Changing a minibinder against peptide deformylase

The target is peptide deformylase from Chloroflexota.

Target sequence: MAIREIIQPDNPILRQKARRVGNFGKALQELIDDMIETMRAAPGVGLAAPQVAVPQRVIIAEPPEDDEDPLSGKLYILVNPEIVRASKEMEEGVEGCLSIPGWAGLVERHISVTVKGQDRYGKPLRLKAQGYLARILQHEIDHLDGILFIDRITDPEKLWRVPPPGEEGAEVPEQAERVEEARY

Starting binder: MNKEEVIEQMKKRLREQGLDEAEEERAVEILERWLERFKGALDERNFYYMANYLYSQVIEYILEERRRRQ

Co-folded model of the target and the binder:
Amino acid sequence: MAIREIIQPDNPILRQKARRVGNFGKALQELIDDMIETMRAAPGVGLAAPQVAVPQRVIIAEPPEDDEDPLSGKLYILVNPEIVRASKEMEEGVEGCLSIPGWAGLVERHISVTVKGQDRYGKPLRLKAQGYLARILQHEIDHLDGILFIDRITDPEKLWRVPPPGEEGAEVPEQAERVEEARY
Amino acid sequence: MNKEEVIEQMKKRLREQGLDEAEEERAVEILERWLERFKGALDERNFYYMANYLYSQVIEYILEERRRRQ
Repeated sequence: MAIREIIQPDNPILRQKARRVGNFGKALQELIDDMIETMRAAPGVGLAAPQVAVPQRVIIAEPPEDDEDPLSGKLYILVNPEIVRASKEMEEGVEGCLSIPGWAGLVERHISVTVKGQDRYGKPLRLKAQGYLARILQHEIDHLDGILFIDRITDPEKLWRVPPPGEEGAEVPEQAERVEEARY
Repeated sequence: MNKEEVIEQMKKRLREQGLDEAEEERAVEILERWLERFKGALDERNFYYMANYLYSQVIEYILEERRRRQ
């Protein structure tokens, strides 16, 4: 079990369509364990295998505990995930990506989705998700198709920088204020 | 969860992260400053999403500082 490097968009693996998983043996289990450790150490709320330079259709999601969200506080592991139903209703929400540090933006996602796939041992699973979990799953499944959250943002006012404090010292990110205006 | 509760929840998570005392104090200060700046601008749901992203960013920053000191 090891922390793996999270790659950035200069690595072409992030732009590839990931391959289906057919072997649910030791190598897959080690990949999943490494992904979990890597995500939690970042920390993040989700991770896709391409982000650790493995072009396979494996994602994990772990929405933080929230008493108002019964889907929160649980680790979800999906192999070969596929969205088979999506709500008509969409909702704009803030996203960031471990592979694109220092950037956040407003992305429209379906409020709810149904995802089919397999668990880590290859057993079929079906997951109905809404709210934050639905958002995380759509973000991570996009990674499997080489799609980054920034690809879904066409309005430049809806994408902004959050520079590290060390680079800016005490300065406040101005871009967050501009996005706030665009929200209304 | 209202925004004040989100801020306190994130600070509690950060104090449980296992950073040393000086790192923790600095991380809490940075995170709180960032969260206060976004508080007036985002609705409660998006404030929560932003807070989760900022949490990962402050941890990354502190760990990078640690590496530079070693």

All structures and binding outcomes here are computed, and none has been tested experimentally.

Round 1. What is the expected effect of the binder change I30R?

Result: It is expected to diminish binding relative to the starting design, the first incumbent. I30, in helix 2, rests against target P165, whereas the variant cannot be placed reliably on the target. A charged side chain probably suits the nonpolar proline ring less well.

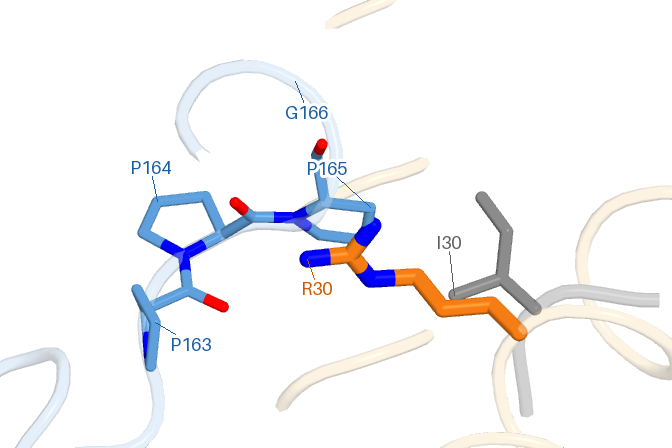
I30R overlaid on the earlier pose near target P163 to G166, with the old side chain gray, the new one orange and target residues blue. The close-ups each come from a single predicted structure, whose polar contacts are dashed; the description keeps to bonds found in a majority of the models.

Round 2. Is S56A predicted to bind more tightly or more loosely than the incumbent?

Result: More loosely. S56, in helix 3, touches target P43, and with alanine the binding mode becomes uncertain. Only a hydroxyl is removed, which suggests that this small polar group is useful here.

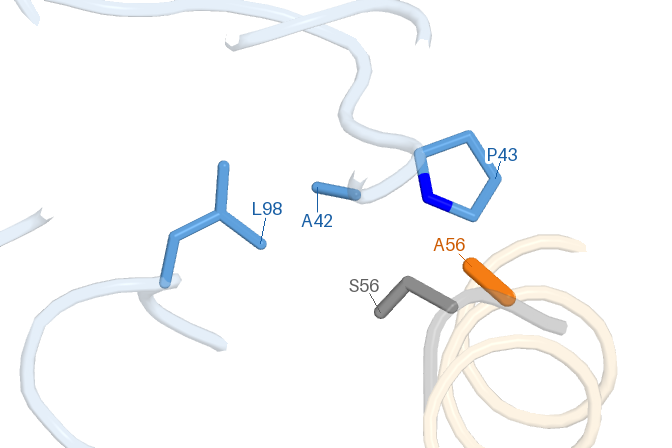
S56A overlaid on the earlier pose, with target A42, P43 and L98.

Round 3. Does N46F+Y49D make a better, worse or equivalent binder?

Result: A worse predicted binder, with no dependable placement. In helix 3, N46 hydrogen-bonds to the backbone of target V94, while Y49 lies against target G93, V94, Y132 and R135. Phenylalanine cannot supply that bond and aspartate lacks the broad ring, so either change could be responsible.

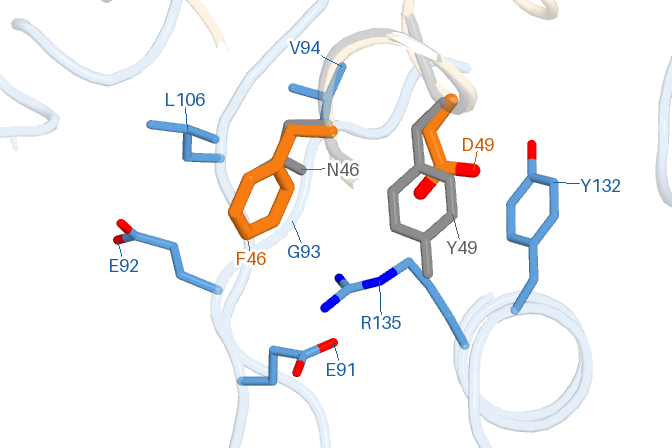
N46F+Y49D overlaid on the earlier pose, with target G93, V94, Y132 and R135.

Round 4. What is the computed effect of R37I on binding?

Result: Negative. R37, in helix 2, contacts target V172. Isoleucine might seem a natural partner for valine, yet the variant has no convincing fit, and the original contact does not explain why.

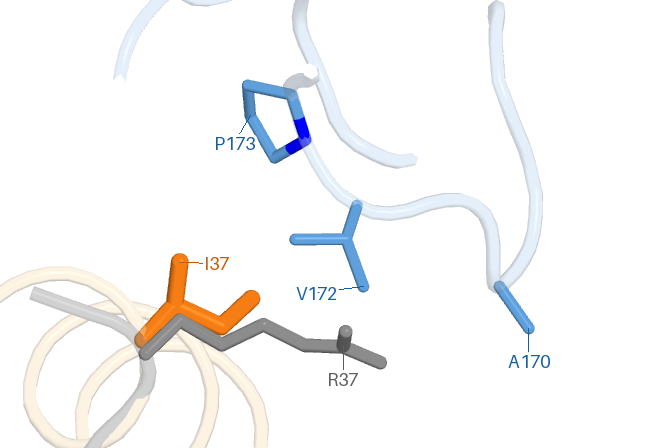
R37I overlaid on the earlier pose, with target A170, V172 and P173.

Round 5. How is R45E expected to affect binding?

Result: It is expected to weaken it. R45, in helix 3, forms a salt bridge with target E91 and a hydrogen bond to the target's E92 backbone, although it sits near the like charge of target R135. The variant's placement is uncertain. Repulsion from E91 plausibly outweighs any attraction to R135.

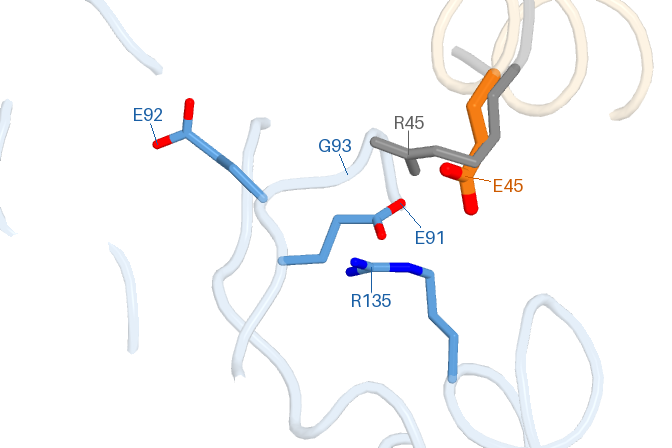
R45E with target E91, E92, G93 and R135.

Round 6. Is L42R+Y61F a tighter or a looser binder than the incumbent?

Result: Looser, by prediction. L42, in a binder loop, has no consistent target partner, while Y61 in helix 3 leans on target P164 and P165. The variant yields no trustworthy complex, and the added charge cannot be separated from the lost hydroxyl as the cause.

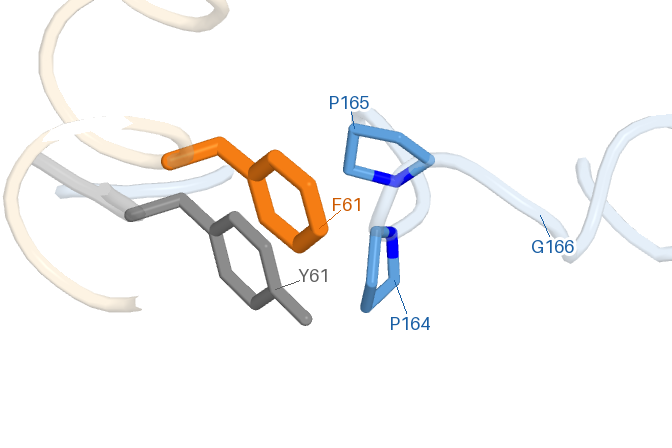
Y61F with target P164, P165 and G166.

Round 7. Is W34Y better, worse or equivalent?

Result: Worse in modelled binding. W34, in helix 2, lies against target P165, and with tyrosine the binder's position is unresolved. The interface as it stands may depend on tryptophan's larger ring.

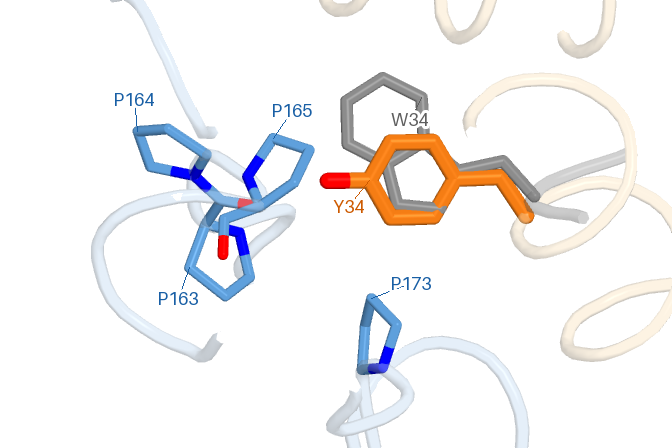
W34Y overlaid on the earlier pose, with target P163, P164, P165 and P173.

Round 8. What is the predicted effect of A41L+S56Y on binding?

Result: Negative, leaving no well-defined complex. A41, in helix 2, makes no lasting target contact, and S56 sits against target P43. Tyrosine may crowd that spot, but the leucine could also be at fault.

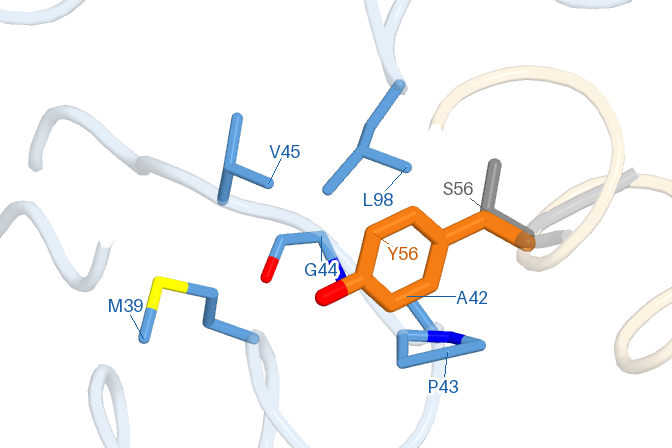
S56Y overlaid on the earlier pose, with target A42, P43, V45 and L98.

Round 9. What should M50R+I59F do to binding?

Result: It is expected to diminish it. In helix 3, M50 nestles against target V94, A104 and W160, and I59 meets target P43. The variant cannot be positioned with confidence. A charge in methionine's hydrophobic patch is a plausible cost, though the bulkier phenylalanine may contribute.

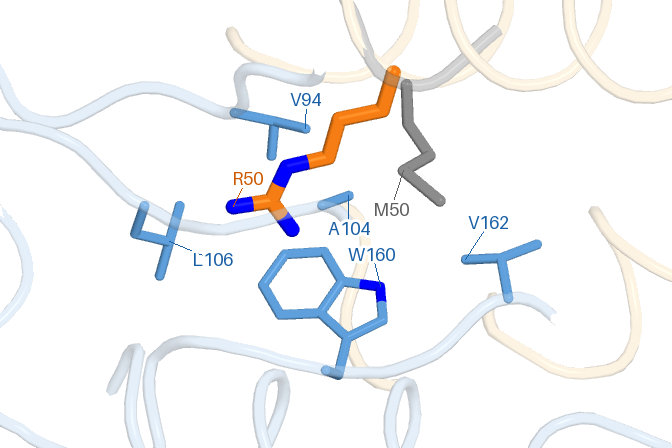
M50R overlaid on the earlier pose, with target V94, A104 and W160.

Round 10. Does E60R bind more tightly or more loosely than the incumbent?

Result: Far more tightly, by prediction, and it becomes the incumbent. E60, in helix 3, only grazes target A42. Arginine hydrogen-bonds to the backbone of target L98 and lies against target P101, probably because it is longer and can donate to a carbonyl, as glutamate cannot. Elsewhere, binder Y53 gains contact with target V162 and binder S56 bonds to the target's P43 backbone, while binder Q57 loses its bond to target G102.

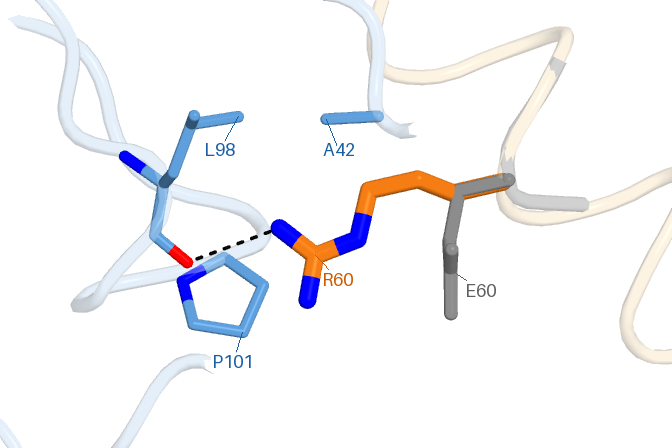
E60R with target A42, L98 and P101.

Round 11. Does F38Y+Y48W give a better, worse or equivalent binder?

Result: A far better predicted binder, so both changes join E60R. Position 38, in helix 2, contacts target W160 with either ring. In helix 3, W48 keeps tyrosine's contact with target Y132 and extends to target P64 and D66, while binder N52 also meets P64. The wider indole plausibly covers more surface, but neither change is tested alone.

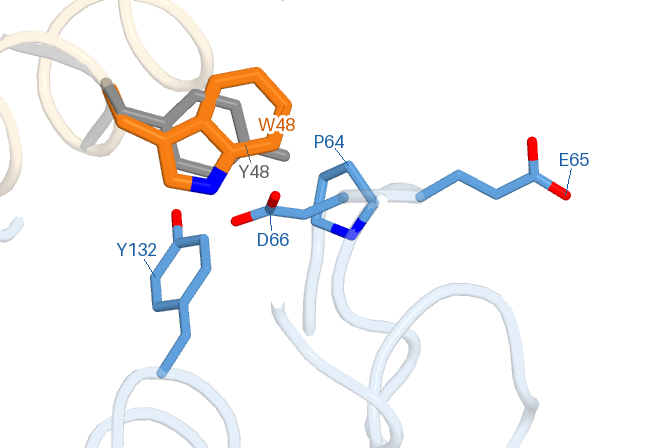
Y48W with target P64, E65, D66 and Y132.

Round 12. Briefly, what is the computed effect of L42P+N52H on binding?

Result: Strongly negative. Loop residue L42 touches target V94 in this incumbent, and proline gives that up. In helix 3, histidine retains N52's contact with target P64. Binder M1 loses its backbone hydrogen bond to target E68, and binder R45 sits less closely against target E91 and R135. Proline may distort the loop, although histidine's share is unknown.

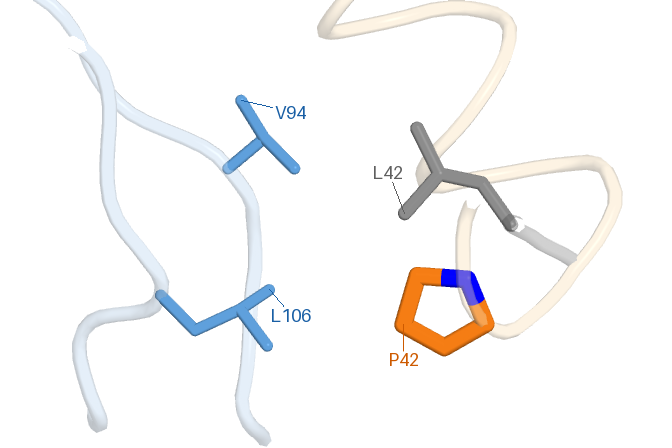
L42P with target V94 and L106.

Round 13. What effect is expected from N46E+Y53Q?

Result: Binding is expected to fall sharply, and no reliable complex emerges. N46 bonds to the target's V94 backbone. Y53, also in helix 3, fits against target G96, W103, A104 and V162 and hydrogen-bonds to the backbone of target G102 and W103. Losing either asparagine's donor group or tyrosine's ring could account for the fall.

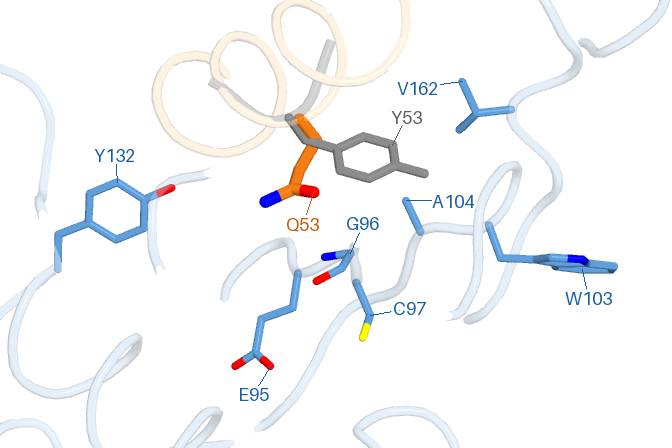
Y53Q with target G96, W103, A104 and V162.

Round 14. Against the present incumbent, is W34Y tighter or looser?

Result: Neither; predicted affinity is about the same, and W34 stays. Tryptophan contacts target V162 and P165 and hydrogen-bonds to target E168. Tyrosine keeps P165 and bonds to the target's P163 backbone instead, while binder R60 loses touch with target P101. The same change is harmful in round 7, so the improved interface may now depend less on this position.

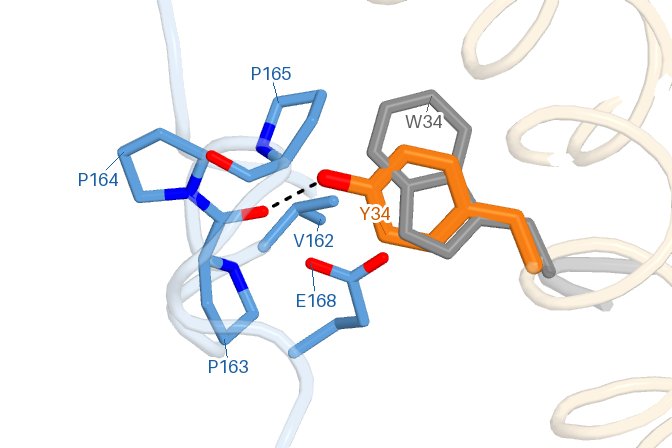
W34Y with target V162, P163, P165 and E168.

Round 15. Is Y49Q a better, worse or equivalent binder?

Result: A far worse one, by prediction. Glutamine still touches target Y132 and adds a hydrogen bond to the target's V94 backbone, but forfeits the ring's packing against target G93, V94 and R135. Binder Y38, L42 and N46 lose contact with target W160, V94 and G93 respectively, though binder R37 gains target V172. The aromatic ring appears to seat this region in a way that a polar bond cannot replace.

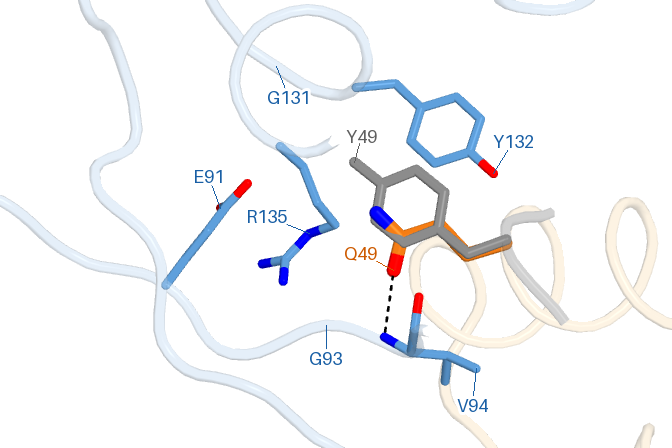
Y49Q with target G93, V94, Y132 and R135.

Round 16. What is the modelled effect of Y55L on binding?

Result: Positive, and the change is kept. Both residues contact target P43 from helix 3. Binder R13 now reaches target P64, and binder Y53 trades target V162 for C97 and a hydrogen bond to the target's I100 backbone. Binder S56 loses its bond to P43. The smaller leucine may let the helix settle differently, since its own contact does not explain the gain.

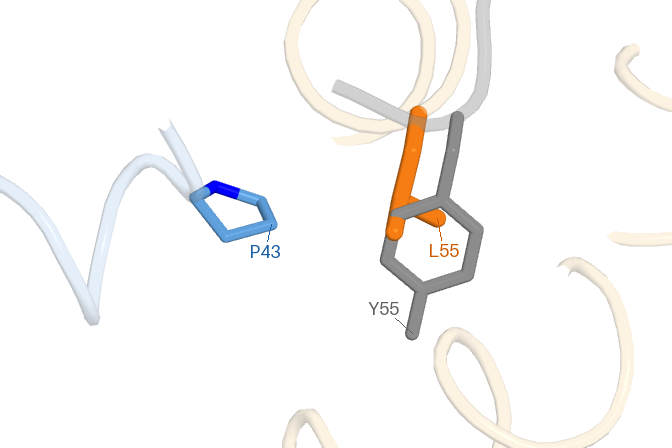
Y55L with target P43.

Round 17. What is R37H+Y38L expected to do to binding?

Result: It is expected to diminish it. In the incumbent, R37 lies against target E168 and bonds to its backbone, while Y38 meets target W160. Neither replacement holds a steady contact, and binder L42 loses target V94. The shorter side chains may lack the reach, but their separate costs are unknown.

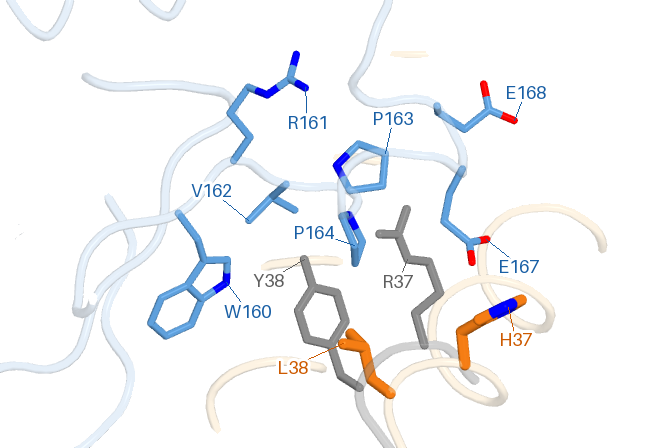
R37H+Y38L with target W160, V162 and E168.

The best design overall carries F38Y+Y48W+Y55L+E60R and is predicted to bind far better than the start, with a confidently modelled interface.

Final binder: MNKEEVIEQMKKRLREQGLDEAEEERAVEILERWLERYKGALDERNFWYMANYLLSQVIRYILEERRRRQ

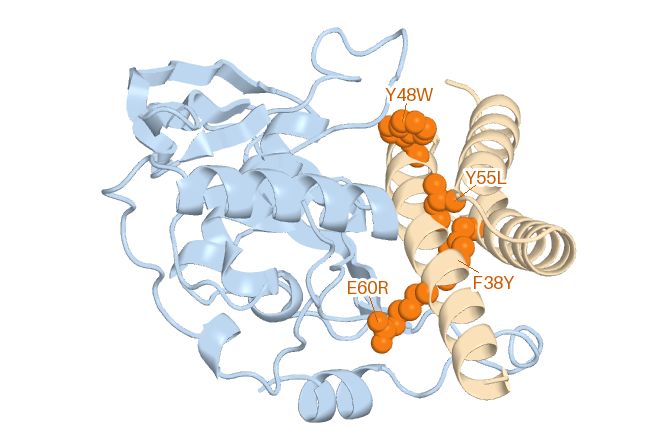
The final complex, with the target pale blue, the binder pale orange and side chains that differ from the start as orange spheres.

The predictions favor an interface carried by binder helix 3, combining aromatic surfaces with hydrogen bonds to the target's backbone. Single changes support tyrosine at 49 against target V94 and Y132, arginine at 45 beside target E91, and leucine at 55 and serine at 56 against target P43. They also support arginine at 60 beside target P101, although its bond to L98 is absent from the final model. Paired changes suggest, less firmly, tryptophan at 48, tyrosine at 53, asparagine at 46 and a nonpolar side chain at 50.

In helix 2, the predictions favor a nonpolar residue at 30 and an aromatic one at 34 against target P165, with tryptophan the safer choice, along with arginine at 37 and probably an aromatic ring at 38 against target W160. They disfavor reversing the charge at 45, putting arginine at 30 and trading the ring at 49 for a smaller polar group. Proline at 42, charge at 50 and bulk at 56 are also suspect, though each is tested only alongside another change.